# Tuning a nanobody against a bacterial MmcQ/YjbR protein

An aspartate on one of the target's helices stands out at this site: in the starting model, a lysine, an arginine and a tyrosine from the binder all gather around it. The target is a bacterial DNA-binding protein of the MmcQ/YjbR family, and the binder is a 117-residue nanobody. Nothing here is measured in a lab: both the structures and the effects of mutations are computed.

Target sequence: MNAEDFRRIALGMADAAEGAHMGHPDFRVNGRIFATIHPDHQFGMVKLTPDQQERFVREHRATFAPEKGAWGRQGCTSVRLETADEDTLGEAMTLAWQNTATTRAAGRPRVKAARATRSSRKR

Starting nanobody: QWQLVESGGGLVQAGGSLRLSCTASGFGSLGYRSGWYRQTAGNEREWVAFIFKGHLTFYADSVKGRFTISRDNAKNTVYLQMNSLKPEDTAVYYCAAVERGRAGLSWGQGTPVTVSS

The two are predicted to dock like this:
Amino acid sequence: MNAEDFRRIALGMADAAEGAHMGHPDFRVNGRIFATIHPDHQFGMVKLTPDQQERFVREHRATFAPEKGAWGRQGCTSVRLETADEDTLGEAMTLAWQNTATTRAAGRPRVKAARATRSSRKR
Amino acid sequence: QWQLVESGGGLVQAGGSLRLSCTASGFGSLGYRSGWYRQTAGNEREWVAFIFKGHLTFYADSVKGRFTISRDNAKNTVYLQMNSLKPEDTAVYYCAAVERGRAGLSWGQGTPVTVSS
């Protein structure tokens, strides 16, 4: 995929808005960033939880990696756009959006990310 | 043109079961996310369940353990198995899905479900 594909998927999230952070595109819900595009346009970033990050990195080593430092430890996850596919990026983006939207929804029931289980088992 | 078509709604007694289906027709296919919302008169649509193409599933607390979402990617179809139905599950159920290569959710027309005591 490329930066335009990343942008399309990010702006497809409910109430998502595009902004800029230090001259680079960011994507926000309720004023909070859930995704960004790196200056080189070769990588994006999605704000996953640490548990979600671990799963995506384990399952998609060529595409997902923790961001450097404390950002990475908190779940911010880099995405190599060249190797990303729409289905995997769409899942990661939806989770990032959901994590960010639910932290702002004061007075509304929190949308829980159910503990996900992959149903595929090898026989 | 891509459309979502729901079926399987109807009248059922409390404690009963229904299976809803939603099929994407026309050009395109189900994208990375699909699911079900429901709406009662005078209220906003509320999220019920969604499923990713990789079969990762999420449920609202009010239906967890009673409803099961699944998808058949080859048939472009998403299902909602609703068990142990309660009168408070009475609503119009809407299919919502991302079309591959497009932004945002598309919606079906809705299928009414009535659970009587």

Numbering runs sequentially along each chain, with no antibody scheme. The aspartate is target Asp87, and it forms salt bridges with binder Lys53 and Arg100, in the binding loops CDR2 and CDR3. Binder Tyr32, in CDR1, lies against it, while Arg33, Phe52 and Phe58 cover target Glu91, Thr94 and Leu95 farther along the helix. Each candidate is made from the running best, initially this design, and compared with it.

Candidate 1. Tyrosine in place of Lys53 and glutamate in place of Gly54 are predicted to weaken binding greatly. Of these CDR2 neighbours, Lys53 pairs with target Asp87 and Gly54 makes no lasting contact. The mutant cannot be placed reliably on the target. Removing a positive charge and adding a negative one probably suits this acidic surface poorly, though the tyrosine's bulk could also matter.

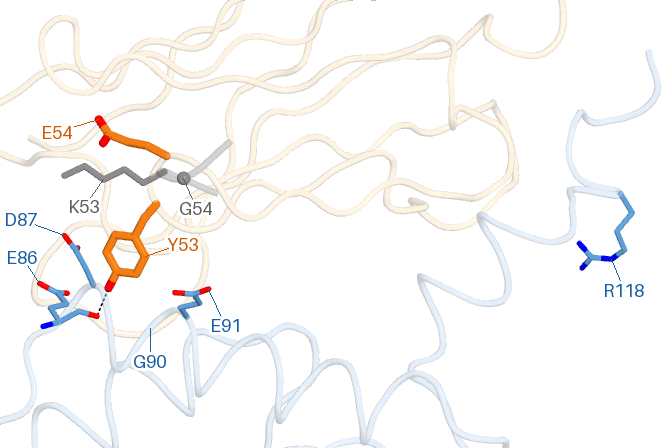
Tyrosine in place of Lys53 and glutamate in place of Gly54 near target Asp87 and Glu91, with old side chains gray, new ones orange and target residues blue. In every panel, a dashed line is a polar contact in that particular model; some don't hold up in repeat predictions, and the text doesn't count them.

Candidate 2. With lysine in place of Arg100 and proline in place of Gly101, predicted affinity is far lower. In the running best, Arg100 bridges to target Asp87 and the Gly101 backbone hydrogen-bonds to target Glu86; the mutant has no dependable binding position. Proline restricts the backbone and lacks an amide hydrogen, while lysine has less reach than arginine, so either could unsettle CDR3.

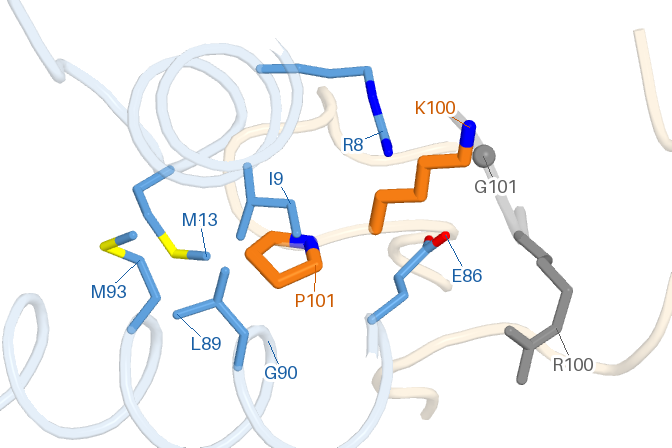
Lysine in place of Arg100 and proline in place of Gly101, overlaid on the earlier pose with target Arg8 and Glu86.

Candidate 3. Asparagine in place of both Gly31 and Arg100 makes the modelled interaction much weaker. Gly31 in CDR1 only grazes target Asp87, whereas Arg100 pairs with its charge. Losing that salt bridge is a plausible cause, but the mutations come together and the new contacts are too uncertain to read.

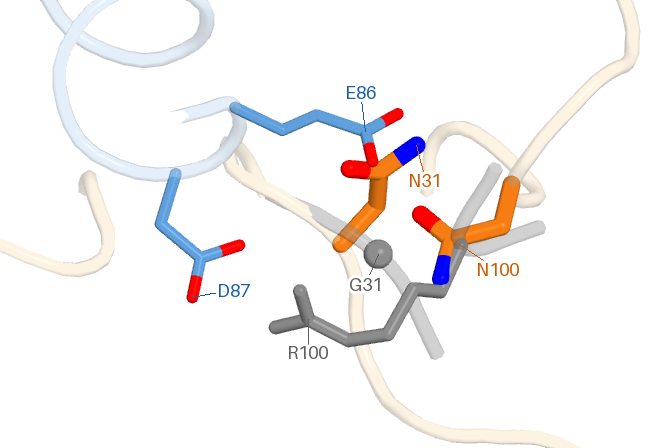
Asparagine in place of Gly31 and Arg100, with target Glu86 and Asp87.

Candidate 4. Leucine goes in place of Tyr32, and the modelled interface deteriorates sharply. The tyrosine rests on target Met13, Asp87 and Gly90, while the leucine version finds no convincing fit. Glycine leaves a shallow spot on a helix, and a flat ring may cover it better than a shorter, branched side chain.

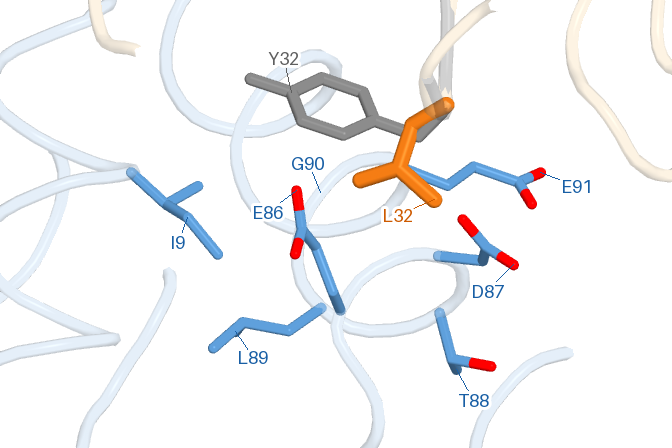
Leucine in place of Tyr32, overlaid on the earlier pose with target Ile9, Asp87 and Gly90.

Candidate 5. A nanobody with asparagine in place of Phe50 and serine in place of Arg102 is predicted to bind more weakly. Phe50 in CDR2 merely brushes target Gln98, and Arg102 in CDR3 does the same to target Arg8. These faint contacts do not explain the loss, and the mutant's placement is uncertain.

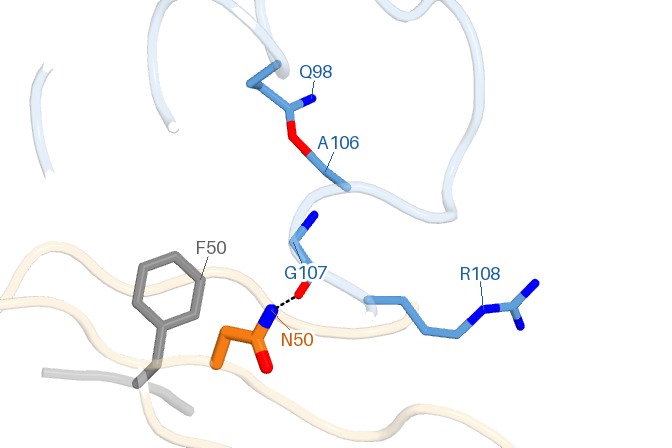
Asparagine in place of Phe50, with target Gln98.

Candidate 6. Arginine in place of Leu56 is predicted to strengthen binding. This CDR2 leucine hardly reaches target Arg55 and Glu91. With a shift in pose, the arginine lies against Arg55 and forms salt bridges with target Glu59 and Glu91. Those acidic partners apparently outweigh the cost of bringing like charges together. This becomes the running best, and Arg56 is carried forward.

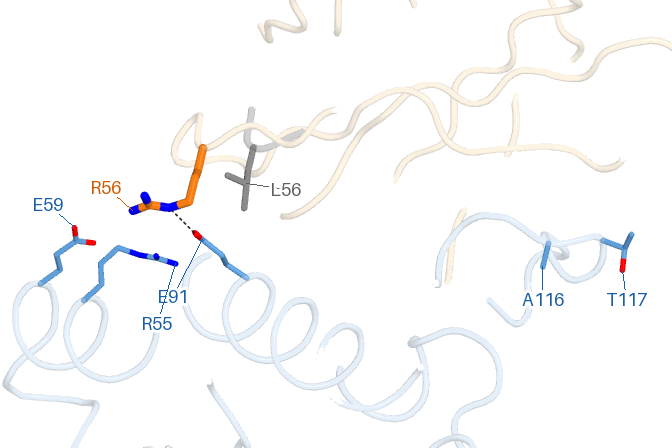
Arginine in place of Leu56, with target Arg55, Glu59 and Glu91.

Candidate 7. Phenylalanine in place of Tyr32 leaves predicted affinity about the same. The ring keeps target Met13, Asp87 and Gly90, and adds target Ile9 as the binder shifts. Set beside the leucine result, this suggests that the ring matters more than the hydroxyl. The running best keeps tyrosine.

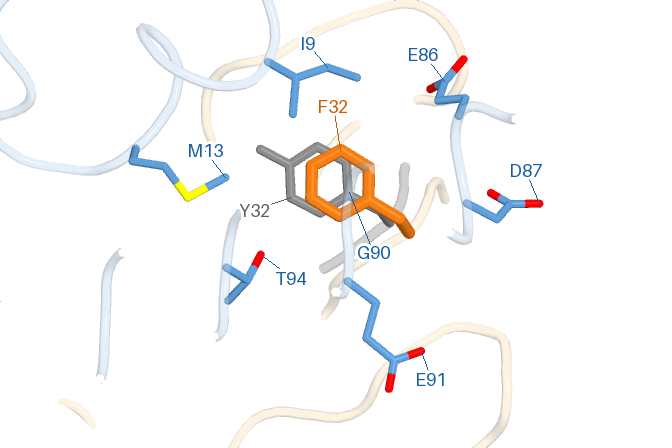
Phenylalanine in place of Tyr32, with target Ile9, Met13, Asp87 and Gly90.

Candidate 8. With aspartate in place of Glu99 and asparagine in place of Gly104, the modelled interaction gets much weaker. In CDR3, position 99 loses a glancing contact with target Glu86, and position 104 still only skims target Gly12. The pose moves, and binder Phe58 gains contact with target Gln98. These small differences do not account for so large a drop; an altered loop shape is one possibility.

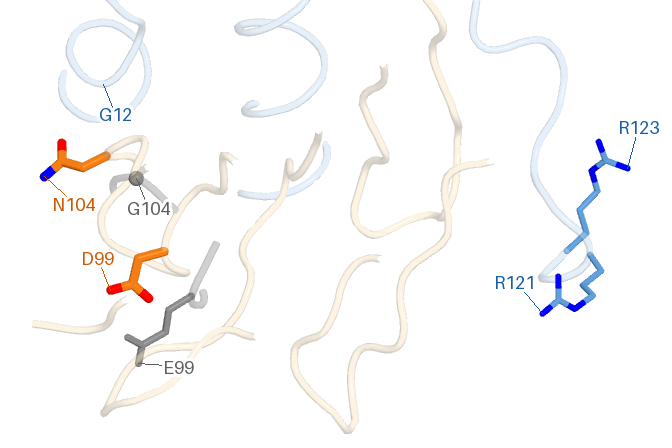
Aspartate in place of Glu99 and asparagine in place of Gly104, with target Gly12.

Candidate 9. Tyrosine in place of Phe52 is predicted to weaken binding severely. The phenylalanine sits against target Glu91 and Thr94, and with tyrosine no trustworthy arrangement emerges. The only addition is a hydroxyl, so this spot may lack the room or the hydrogen-bond partner that it needs.

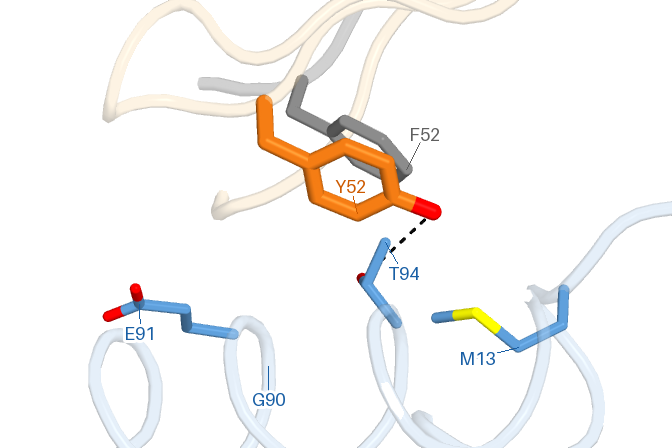
Tyrosine in place of Phe52, with target Gly90, Glu91 and Thr94.

Candidate 10. Lysine goes in place of both Phe52 and Arg100, and predicted affinity is much lower. The mutations remove the ring from target Glu91 and Thr94 and alter a salt-bridge partner of target Asp87, leaving the binder without a clear position. Either could be responsible, but positive charge near acidic residues is apparently not enough.

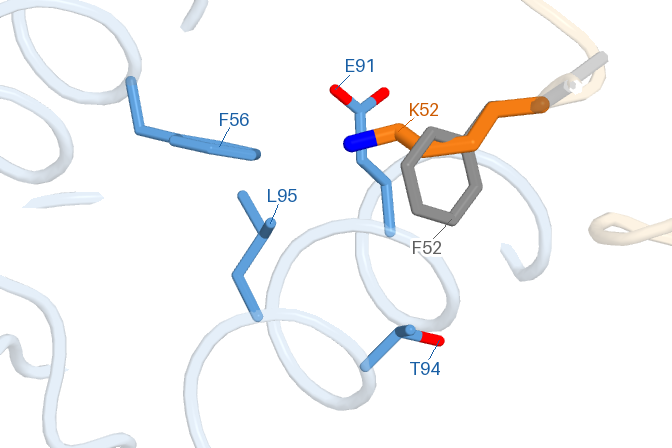
Lysine in place of Phe52, overlaid on the earlier pose with target Glu91, Thr94 and Leu95.

Candidate 11. With lysine in place of Arg56 and aspartate in place of Glu99, the nanobody is predicted to bind more weakly. Lysine keeps the bridge to target Glu91 but loses the one to Glu59, and it stays near the charge of target Arg55 without packing against it. As the pose shifts, binder positions 99 and 101 also lose their touch and hydrogen bond, respectively, with target Glu86. Arginine's broad tip may span the glutamates better, though the Glu99 mutation could contribute.

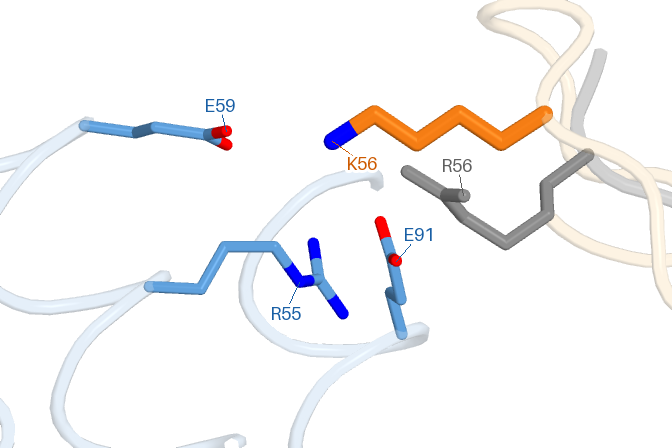
Lysine in place of Arg56, with target Arg55, Glu59 and Glu91.

Candidate 12. Glycine in place of Arg33 makes the modelled interface deteriorate greatly. The CDR1 arginine leans on target Thr94 and hydrogen-bonds to it. Glycine holds no consistent contact, and the nanobody adopts a different pose. Removing the whole side chain may leave a gap or make the loop too flexible.

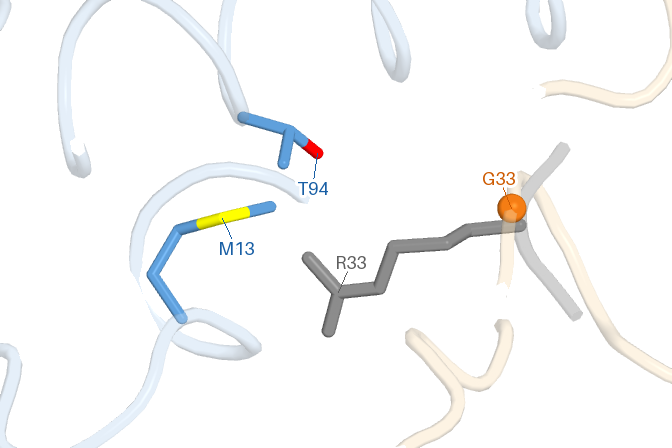
Glycine in place of Arg33, with target Met13 and Thr94.

Candidate 13. With leucine in place of Arg33 and serine in place of Lys53, the modelled interaction gets stronger. The pose adjusts, and Leu33 only lightly touches target Thr94. Ser53 stays against target Asp87, with a hydrogen bond replacing the salt bridge. Neither mutation can be credited alone, but the result suggests that glycine's problem at position 33 is lost bulk or stiffness more than a lost hydrogen bond. Both mutations join Arg56 in the running best.

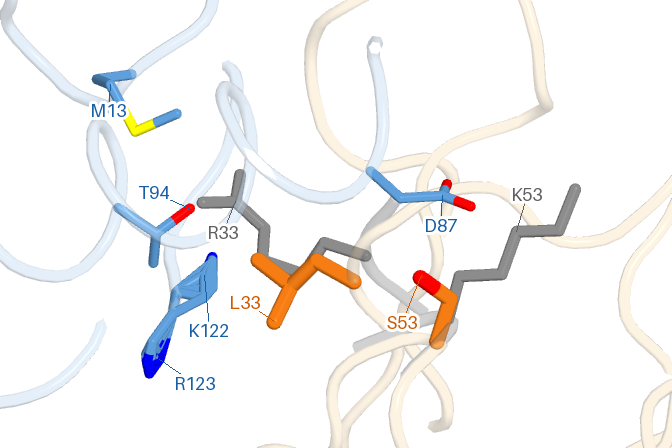
Leucine in place of Arg33 and serine in place of Lys53, with target Met13, Asp87 and Thr94.

Candidate 14. Phenylalanine in place of Tyr32, tried on this new background, makes essentially no difference to predicted binding. Either ring contacts target Ile9, Met13, Asp87 and Gly90, although a shift now settles binder Leu33 against target Thr94. The hydroxyl again looks dispensable, and the running best is unchanged.

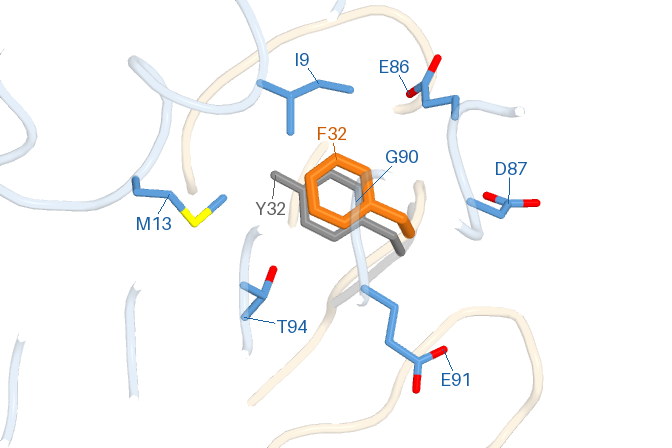
Phenylalanine in place of Tyr32, with target Ile9, Met13, Asp87, Gly90 and Thr94.

Candidate 15. Histidine in place of Tyr32 and arginine in place of Glu99 bring predicted affinity far lower. Histidine retains target Asp87 and Gly90 but loses the hydrophobic Ile9 and Met13. Arg99 finds no regular partner, and the backbone of binder Arg102 loses its hydrogen bond to target Arg8. A smaller, more polar ring probably covers this patch poorly, and the charge reversal may also disturb CDR3.

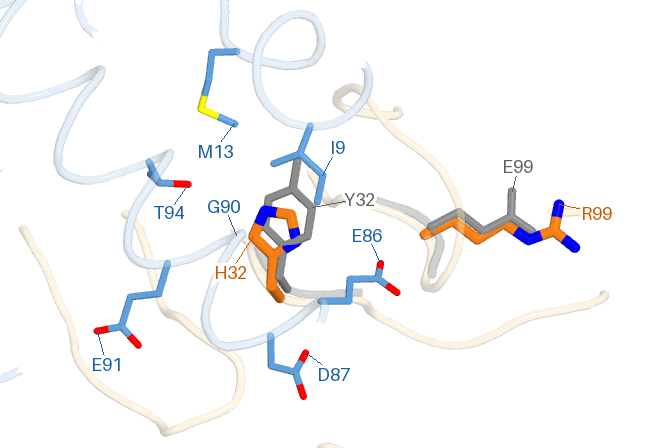
Histidine in place of Tyr32 and arginine in place of Glu99, with target Ile9, Met13, Glu86 and Asp87.

Candidate 16. Phenylalanine in place of Val98 is predicted to weaken binding. The valine has no persistent target contact, whereas the ring reaches target Gly12. However, the binder shifts, and its Gly101 and Arg102 lose their backbone hydrogen bonds to target Arg8. The added packing seems to cost more elsewhere in CDR3 than it returns.

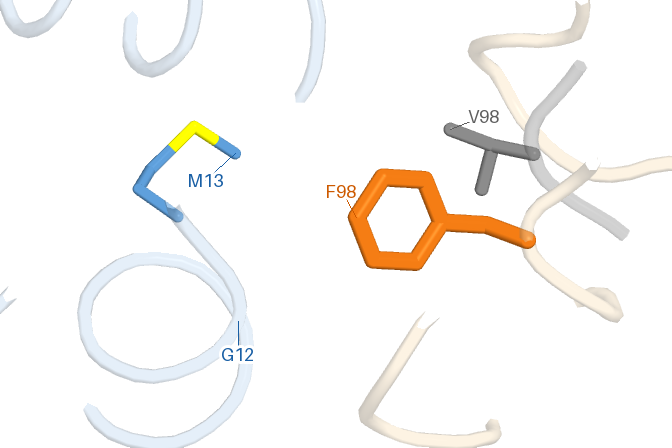
Phenylalanine in place of Val98, with target Gly12 and Met13.

Candidate 17. With arginine in place of Phe52 and tyrosine in place of Leu105, the modelled interaction gets far weaker. Phe52 by now rests on target Glu91, Thr94 and Leu95, while Leu105 in CDR3 has no stable contact. The mutant's binding position is unresolved. Losing the ring is the likelier cause, in line with the other Phe52 variants, but this candidate does not isolate it.

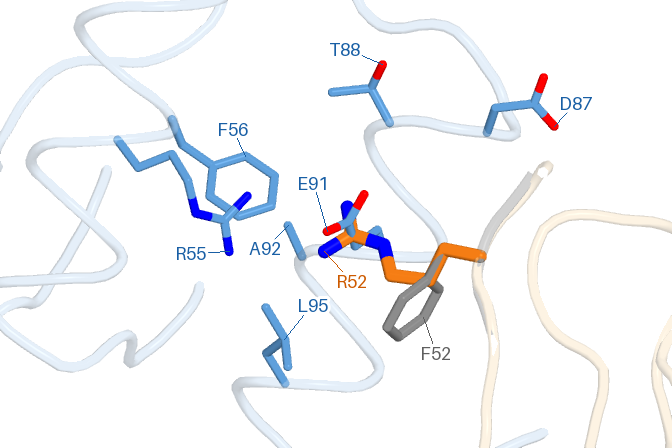
Arginine in place of Phe52, overlaid on the earlier pose with target Arg55, Glu91 and Leu95.

Candidate 18. Proline goes in place of Ala103, and predicted affinity holds roughly steady. Proline keeps alanine's contact with target Arg8 and adds Ile9. In the shifted pose, binder Tyr32 gains target Glu86 and Leu33 gains target Thr94, but the backbone hydrogen bonds from Gly101 and Arg102 to Arg8 disappear. Gains and losses appear to cancel, and alanine stays.

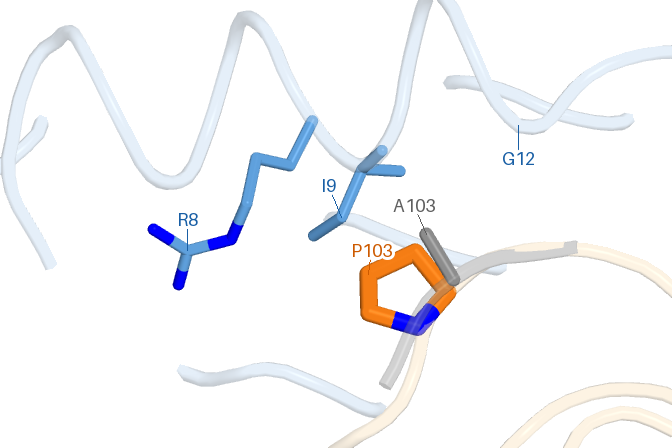
Proline in place of Ala103, with target Arg8, Ile9 and Gly12.

The best design overall is candidate 13, with leucine in place of Arg33, serine in place of Lys53 and arginine in place of Leu56. It is predicted to bind much more tightly than the start, with moderate confidence in the modelled interface.

Final nanobody: QWQLVESGGGLVQAGGSLRLSCTASGFGSLGYLSGWYRQTAGNEREWVAFIFSGHRTFYADSVKGRFTISRDNAKNTVYLQMNSLKPEDTAVYYCAAVERGRAGLSWGQGTPVTVSS

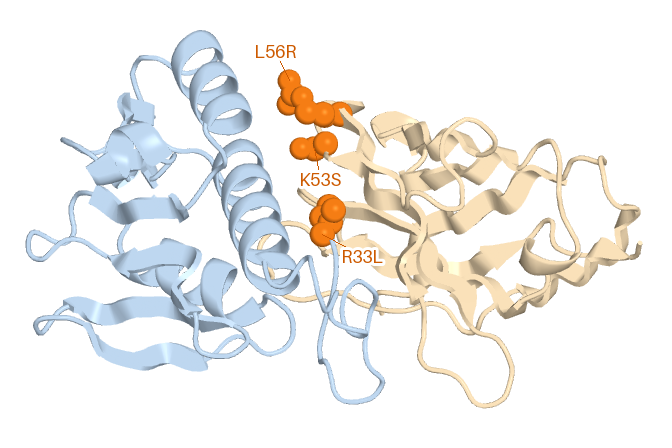
The whole final complex, with the target pale blue, the binder pale orange and the side chains that differ from the start as orange spheres.

Against this target, the predictions favor aromatic packing with well-placed polar contacts around it. Binder position 32 does best with tyrosine or phenylalanine over target Ile9, Met13, Asp87 and Gly90, and position 52 with phenylalanine against target Glu91, Thr94 and Leu95. Arginine at 56 is favored, apparently for reaching both target Glu59 and Glu91. Leucine at 33 and serine at 53 are favored as a pair, with the serine hydrogen-bonded to target Asp87.

In CDR3, the predictions favor keeping the backbone in reach of target Arg8 and Glu86, and Arg100 paired with Asp87, although that arginine is never mutated alone. They argue against leucine at 32, glycine at 33, even an added hydroxyl at 52, and a bulky ring at 98. Changes to Glu99 or to the loop glycines also deserve caution, though that evidence comes only from paired mutations.